# Side-chain requirements of a minibinder against DNA gyrase subunit A

Target, DNA gyrase subunit A from Nocardioides sp. 616 (possibly a single domain): MRDRDSEISASAQLQLARDELLVVEAVEAAASNAHGVLDVLLTSSDAESAVEALQEQFGLTQIQAHVVMDMQFRRVTQIERRKFRERCEALIERIRDIEAQTHRS

Starting minibinder, 75 residues: MSREERLELVTDYYRDHLMKFLRGEDFGEFDMNGLFGDSERSEKTAKEIAERLLKEKGFDSFEEKAEAIVEEEEQ

Co-folded model of the target and the binder:
């Protein structure tokens, strides 16, 4: 058994939560403006140009633009958009909770 | 625990949880495959996304990421 999560430092937990949020924020943002994302893709000559345009027009990092390029199209449905928004909110709350832990004592 | 044991613990934690997340296993829904597809295709894409995420943060591997985390904790 290798479940040692109770022994993991707050720093490791925080870094993971921030990286997860970076990814899911990109999905939520793209799903919330699917028409804008499709417009970028339809007017781009190739995937590399689309990645650059997504970064410029949506304020995404390079990895976030790649996440958007690779996400399943079904993530833009209403129920999926709500799930990603809720996941974003949960991750934000988790980060705040971890940060509060590290300020005790 | 030794520093080497701690590095292994942090490496395993970050890799295992990030990969589960990218494969969609964290969502806990019956209809949740991966963010990027079903099992085998999503694994390849999840690996590529993880590699890009590490690169964007300045790391070439999970081990390098774990080293930075442990070093930060030692400060």
């Amino acid at each position: 058994m290798r479940d040692r999560d109770s022994e993991i430092s707050a720093s490791a937990q925080l870094q993971l939560a921030r990286d997860e949020l970076l990814v899911v924020e990109a999905v939520e943002a793209a799903a919330s403006n699917a028409h804008g994302v499709l417009d970028v893709l339809l007017t781009s000559s190739d995937a590399e140009s689309a990645v650059e345009a997504l970064q410029e027009q949506f304020g995404l990092t390079q990895i976030q633009a790649h996440v958007v390029m690779d996400m399943q199209f079904r993530r833009v449905t209403q129920i999926e958009r709500r799930k990603f928004r809720e996941r974003c909110e949960a991750l934000i709350e988790r980060i705040r909770d971890i940060e509060a832990q590290t300020h005790r004592s | 625990m030794s520093r080497e044991e701690r590095l292994e613990l942090v490496t395993d934690y970050y890799r295992d949880h990030l990969m589960k997340f990218l494969r969609g296993e964290d969502f806990g829904e019956f209809d949740m495959n991966g963010l990027f597809g079903d099992s085998e295709r999503s694994e390849k894409t999840a690996k590529e996304i993880a590699e890009r995420l590490l690169k964007e943060k300045g790391f070439d591997s999970f081990e390098e990421k774990a080293e930075a985390i442990v070093e930060e904790e030692e400060q």

The site is largely helical. Binder helix 1 lies along target I8, A12, L16 and V23, and the following loop reaches target Q72, F84 and R87. Helix 2 meets target I63, H66, V67 and D70, while helix 3 sits beside target S9, S11 and Q15.

All structures and binding changes described here are computed, not measured. Each step edits the incumbent, the best binder so far.

## 1. N33K/L35V/K57R

Predicted binding improves after N33K/L35V/K57R, and the variant becomes the incumbent. In the binder loop, K33 gains a backbone hydrogen bond to target R75, while V35 preserves leucine's backbone pairing with target Q72 and contact with F84. In helix 2, R57 turns a marginal contact with target D19 into a salt bridge. The new polar links plausibly help, although no edit is isolated.

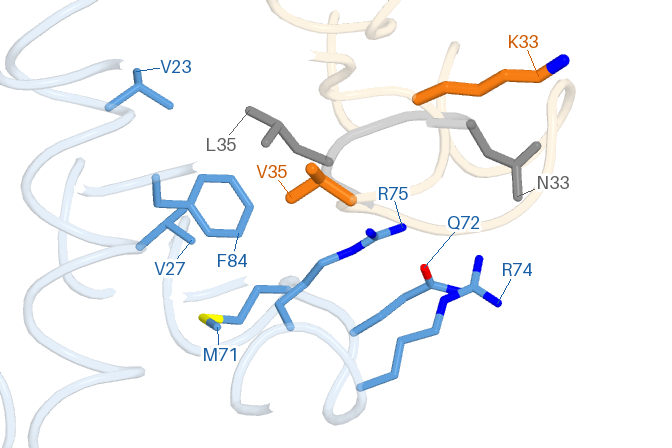
L35V and N33K near target Q72, R75 and F84, with old side chains gray, new ones orange and target residues blue. Only one of the repeated predictions is pictured each time, with dashes for its possible hydrogen bonds; the text goes by what most predictions agree on, which may be fewer bonds.

## 2. L9I/F27L/L53V

L9I/F27L/L53V weakens predicted binding and is discarded. Binder position 9 in helix 1 loses target E7, loop position 27 loses target R87, and position 53 in helix 2 loses target I63. The replacements remain hydrophobic, so reduced reach or altered shape may be responsible.

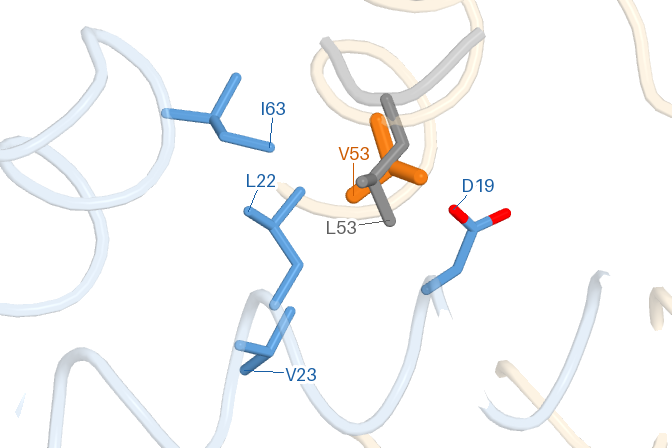
L53V beside target D19, L22, V23 and I63.

## 3. Y13F/F30L

The Y13F/F30L variant is predicted to bind on par with the incumbent, which stays. In helix 1, F13 retains tyrosine's contacts with target I8, A12, Q13 and L16, suggesting that the hydroxyl is dispensable. Loop residue L30 still meets target R87 but exchanges K83 and F84 for E86.

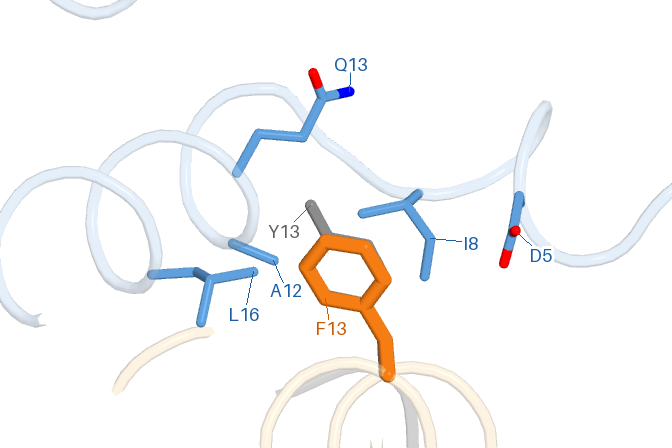
Y13F among target I8, A12, Q13 and L16.

## 4. T45V

Taken on its own, T45V appears neutral for computed binding and is not adopted. Replacing a hydroxyl with a methyl leaves this helix 2 residue similar in shape and still against target D70. Elsewhere, binder K33 loses its hydrogen bond to target R75.

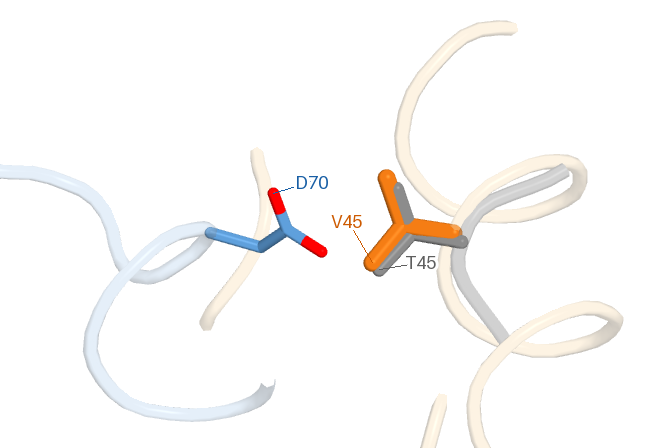
T45V beside target D70.

## 5. F21M/M32L/E56L/E73Q

Under F21M/M32L/E56L/E73Q, the interface is expected to become far weaker, so the incumbent stands. The variant cannot be placed reliably, leaving only the old contacts to interpret. Binder F21 covers target E20, V23 and V24, binder M32 meets target F84, binder E56 meets target I63, and binder E73 hydrogen-bonds to target S9. Losing the aromatic ring could be costly, but any of the edits may contribute.

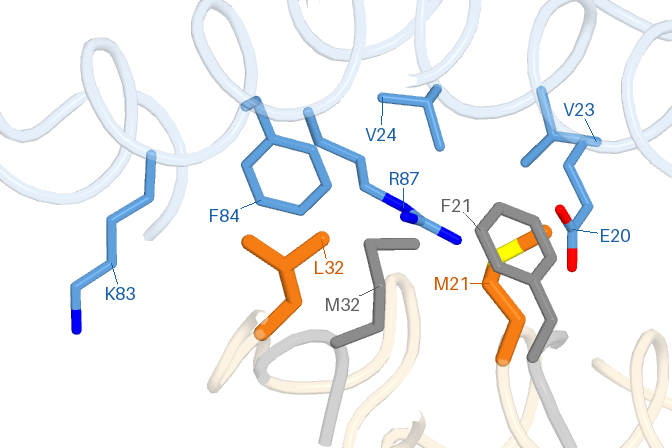
F21M and M32L with target E20, V23, V24 and F84.

## 6. V35A

For complex formation, V35A makes no appreciable predicted difference, and valine stays. Alanine maintains the loop's backbone bond with target Q72 and contact with F84, and also touches target V27. A main-chain bond needs no large side chain, which may explain the tolerance.

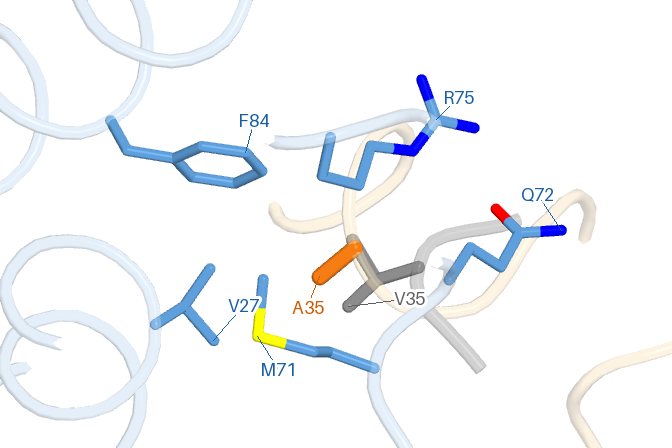
V35A near target V27, Q72 and F84.

## 7. F27E/E48R

Modelled binding improves after F27E/E48R, and both edits are carried forward. In helix 2, E48 places a negative charge near target D70, whereas R48 forms a salt bridge with it. Binder E56 also gains hydrogen bonds to the backbone of target Q62 and I63. Loop position 27 gives up target R87 and has no stable partner. Turning repulsion into attraction is the likeliest explanation, though neither edit is tested alone.

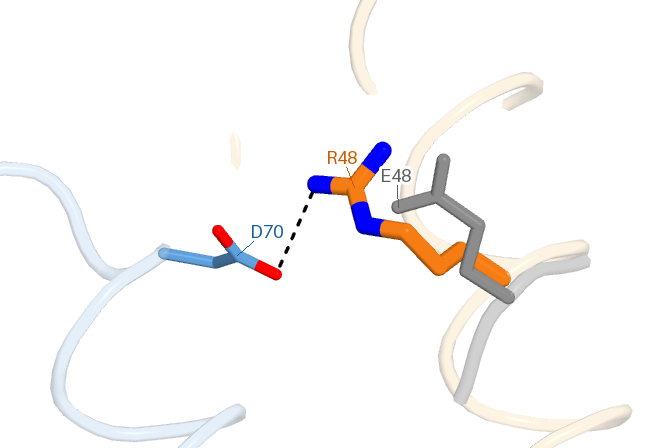
E48R beside target D70.

## 8. D31S/G34D/E56A/K65F

D31S/G34D/E56A/K65F has essentially no effect on predicted binding and is set aside. Binder loop positions 31 and 34 remain peripheral. A56 cannot make glutamate's bonds to the backbone of target Q62 and I63. In helix 3, F65 rests against target Q15, replacing lysine's hydrogen bond there and its salt bridge with target D19. These polar links seem dispensable, unless the edits offset one another.

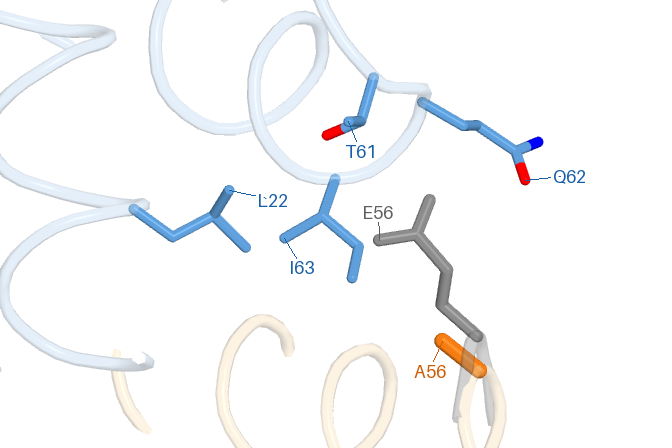
E56A near target T61, Q62 and I63.

## 9. V35L/G37E

The V35L/G37E variant is predicted to bind far more weakly than the incumbent and is dropped. Its bound arrangement is uncertain. In the incumbent loop, V35 meets target M71, Q72 and F84, while G37 only grazes target Q72. Because the starting design accommodates L35, suspicion falls on G37E or the combination: glycine may allow a loop conformation that glutamate resists.

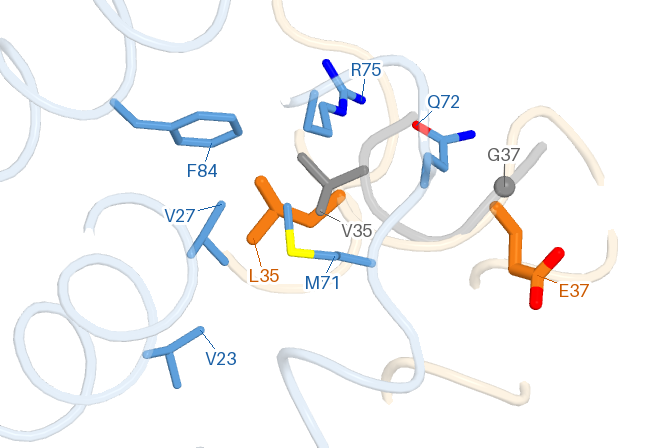
V35L and G37E with target M71, Q72 and F84.

## 10. L9E/H17R/V35F

Taken together, L9E/H17R/V35F appears to disfavor computed binding and is not retained. Binder F35 touches target V27 and F84 but loses M71 and the Q72 backbone bond, as though the ring displaces the loop. In helix 1, E9 keeps target I8 but loses the like-charged target E7, while R17, like histidine, lies against target L16. The cost cannot be assigned to one edit.

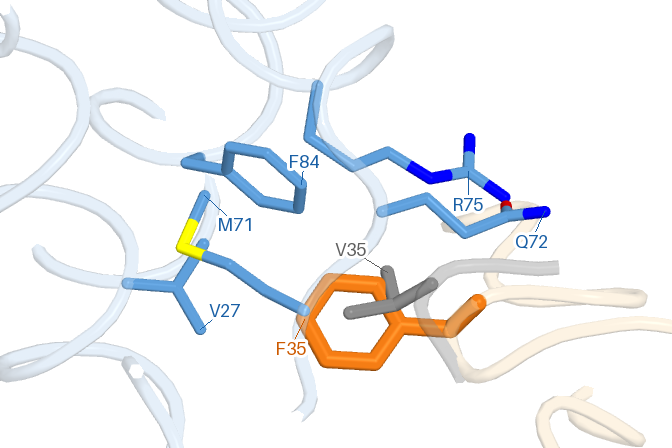
V35F among target V27, M71, Q72 and F84.

## 11. Y13R

Under Y13R, the interface is predicted to weaken, so tyrosine remains. Its ring spans target I8, A12, Q13 and L16, whereas arginine keeps only I8. Since phenylalanine preserves these contacts in step 3, this largely nonpolar patch seems to prefer an aromatic face to a flexible, charged chain.

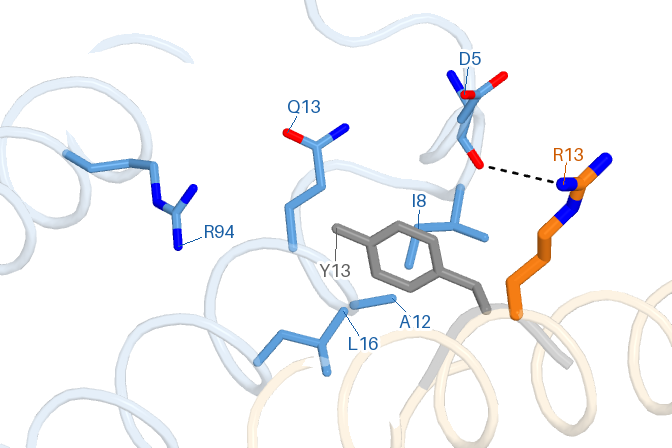
Y13R near target I8, A12, Q13 and L16.

## 12. T45V

Predicted binding improves after T45V on the present incumbent, and the edit is kept. Binder position 45 contacts target D70 as before, while binder V35 gains target V27 and binder I49 and R52 lose target I63. These shifts do not clearly explain the gain. The same edit is neutral in step 4, before F27E/E48R, so its value may depend on its surroundings, perhaps on binder R48 one helical turn away.

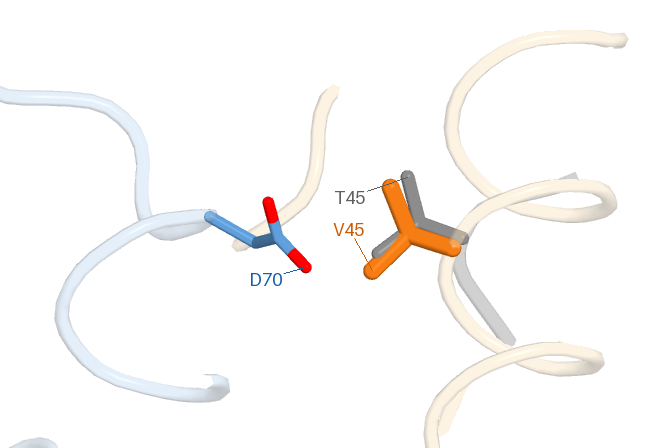
T45V next to target D70.

## 13. E29D/D31S/S42A/K65E

E29D/D31S/S42A/K65E improves modelled binding and yields the new incumbent. Loop position 29, previously without a stable partner, forms a salt bridge with target R87. Binder S31 trades a backbone bond to target R75 for a hydrogen bond to R87 and contact with K83. Position 42 in helix 2 stays off the interface. Binder E65 loses lysine's links to target Q15 and D19 and brings a like charge near D19. The gains around target R87 may outweigh that apparent penalty.

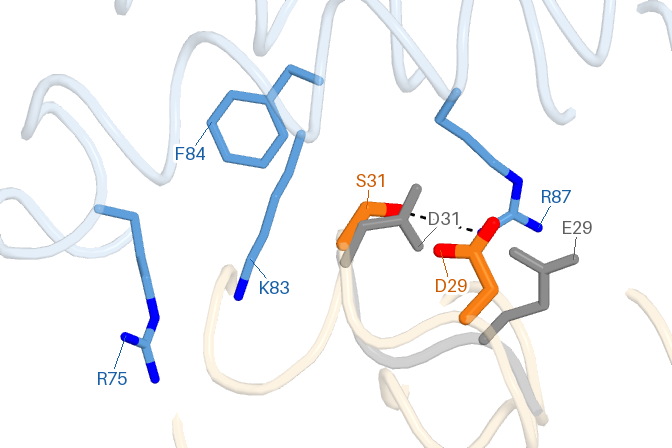
D31S and E29D near target R75, K83 and R87.

## 14. Y13G/D29E/V35I/I49L

The Y13G/D29E/V35I/I49L variant has far weaker predicted binding than the incumbent and is rejected. Binder G13 vacates the patch around target A12 and L16, and glycine may also destabilize helix 1. Binder E29 loses the salt bridge to target R87 despite its unchanged charge, and I35 loses target V27 and R75. Binder L49 still meets target V67. Several losses probably combine.

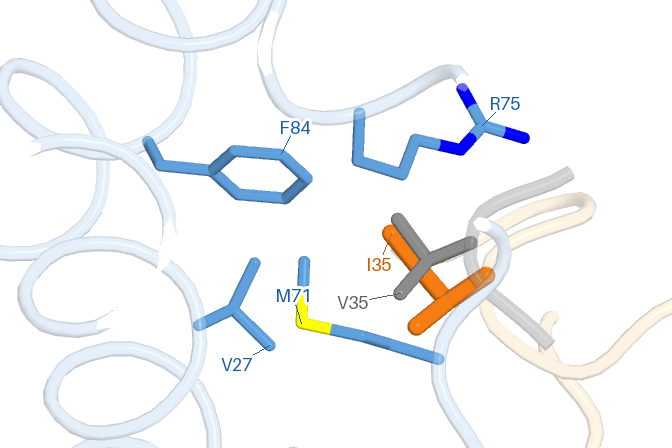
V35I among target V27, M71, R75 and F84.

## 15. F21H

On its own, F21H appears to disfavor computed binding strongly, and phenylalanine stays. From helix 1, F21 contacts target E20, V23, V24 and R87, while histidine retains only E20. The smaller, polar ring presumably suits the target's valines poorly. This also makes F21M a plausible contributor in step 5.

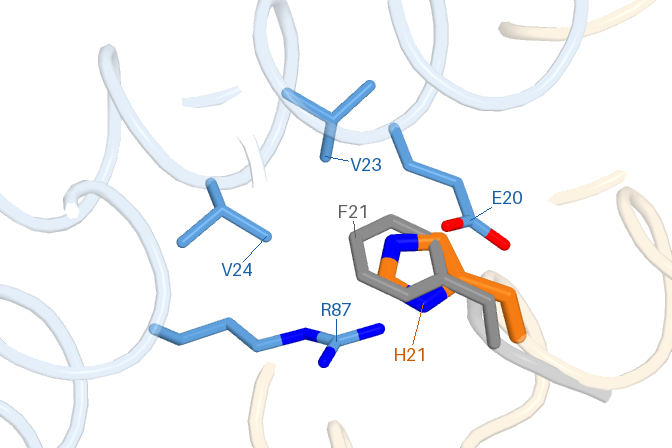
F21H beside target E20, V23, V24 and R87.

## 16. I69L

Under I69L, the interface is expected to be neither stronger nor weaker, and the incumbent is unchanged. In helix 3, leucine keeps target A12 and adds S11. Binder E73 gains bonds to the target backbone, but binder L9 loses target I8 and binder V35 loses target V27, so the changes may cancel.

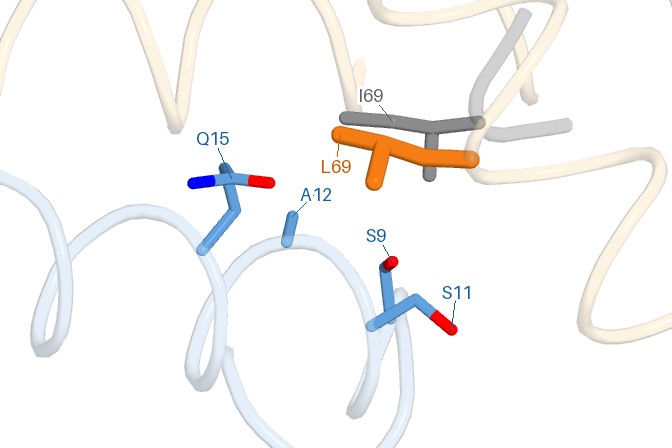
I69L near target S9, S11, A12 and Q15.

## 17. S31E/M32Y/L53R/R57L

For complex formation, S31E/M32Y/L53R/R57L brings a large predicted loss and is discarded. No reliable complex emerges, so new contacts are unknown. In helix 2, the edits remove L53, which lies against target D19 and I63, and R57, which pairs with target D19. In the loop, they replace the serine bonded to target R87 and enlarge the loosely engaged position 32. Arginine at 53 apparently cannot compensate for the other changes.

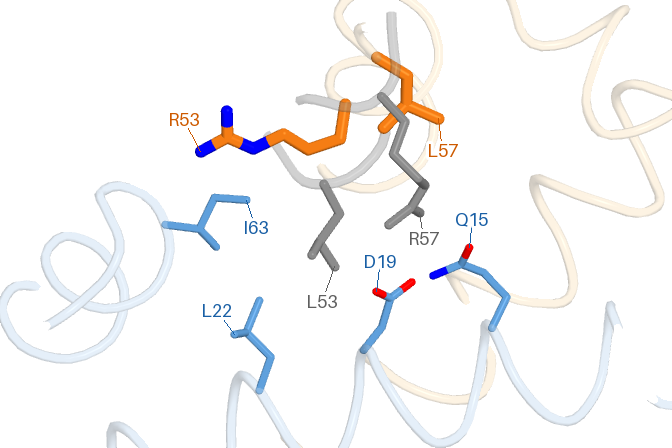
L53R and R57L laid onto the earlier design's pose, with target Q15, D19, L22 and I63.

## 18. I69V

Predicted binding deteriorates after I69V, so isoleucine is retained. Valine loses the helix 3 contact with target A12 and only brushes S9 and S11. Given that leucine is tolerated, reach seems to matter more here than branching.

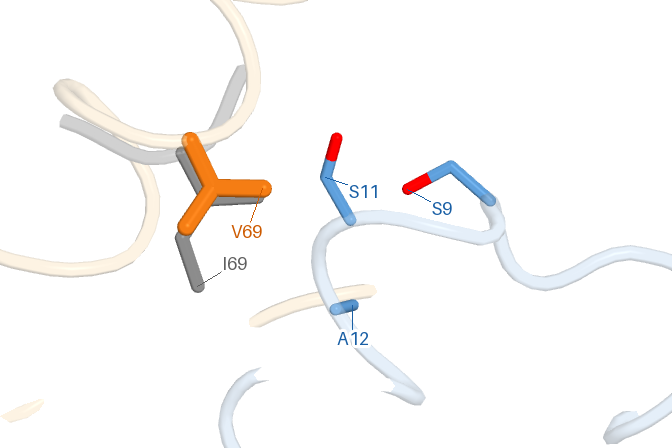
I69V beside target S9, S11 and A12.

## The resulting design and what the target favors

The best design is the incumbent from step 13: MSREERLELVTDYYRDHLMKFLRGEDEGDFSMKGVFGDSERAEKVAKRIAERLLKERGFDSFEEEAEAIVEEEEQ

It carries F27E/E29D/D31S/N33K/L35V/S42A/T45V/E48R/K57R/K65E. Its interface is confidently modelled, and its predicted binding is far better than that of the starting design.

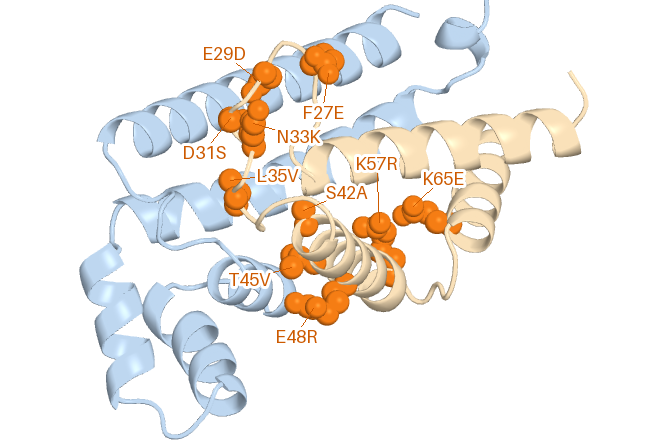
The final complex, with the target pale blue, the binder pale orange and side chains that differ from the start as orange spheres.

The predictions favor aromatic anchors on binder helix 1: tyrosine or probably phenylalanine at 13, across target I8, A12 and L16, and phenylalanine at 21, over target V23 and V24. They favor isoleucine or leucine at 69 to reach target A12 and, in the later background, valine at 45 against target D70. At loop position 35, valine or alanine fits beside target F84 while preserving the backbone bond with Q72.

Complementary polar groups surround these contacts, although their support comes from combined edits. The better designs place arginine at 48 against target D70, arginine at 57 against target D19, and aspartate at 29 and serine at 31 against target R87.

The predictions argue most directly against arginine at 13, histidine at 21 and shortening position 69 to valine. More tentatively, they discourage glycine at 13, an aromatic ring at 35, and replacing binder G37 or L53.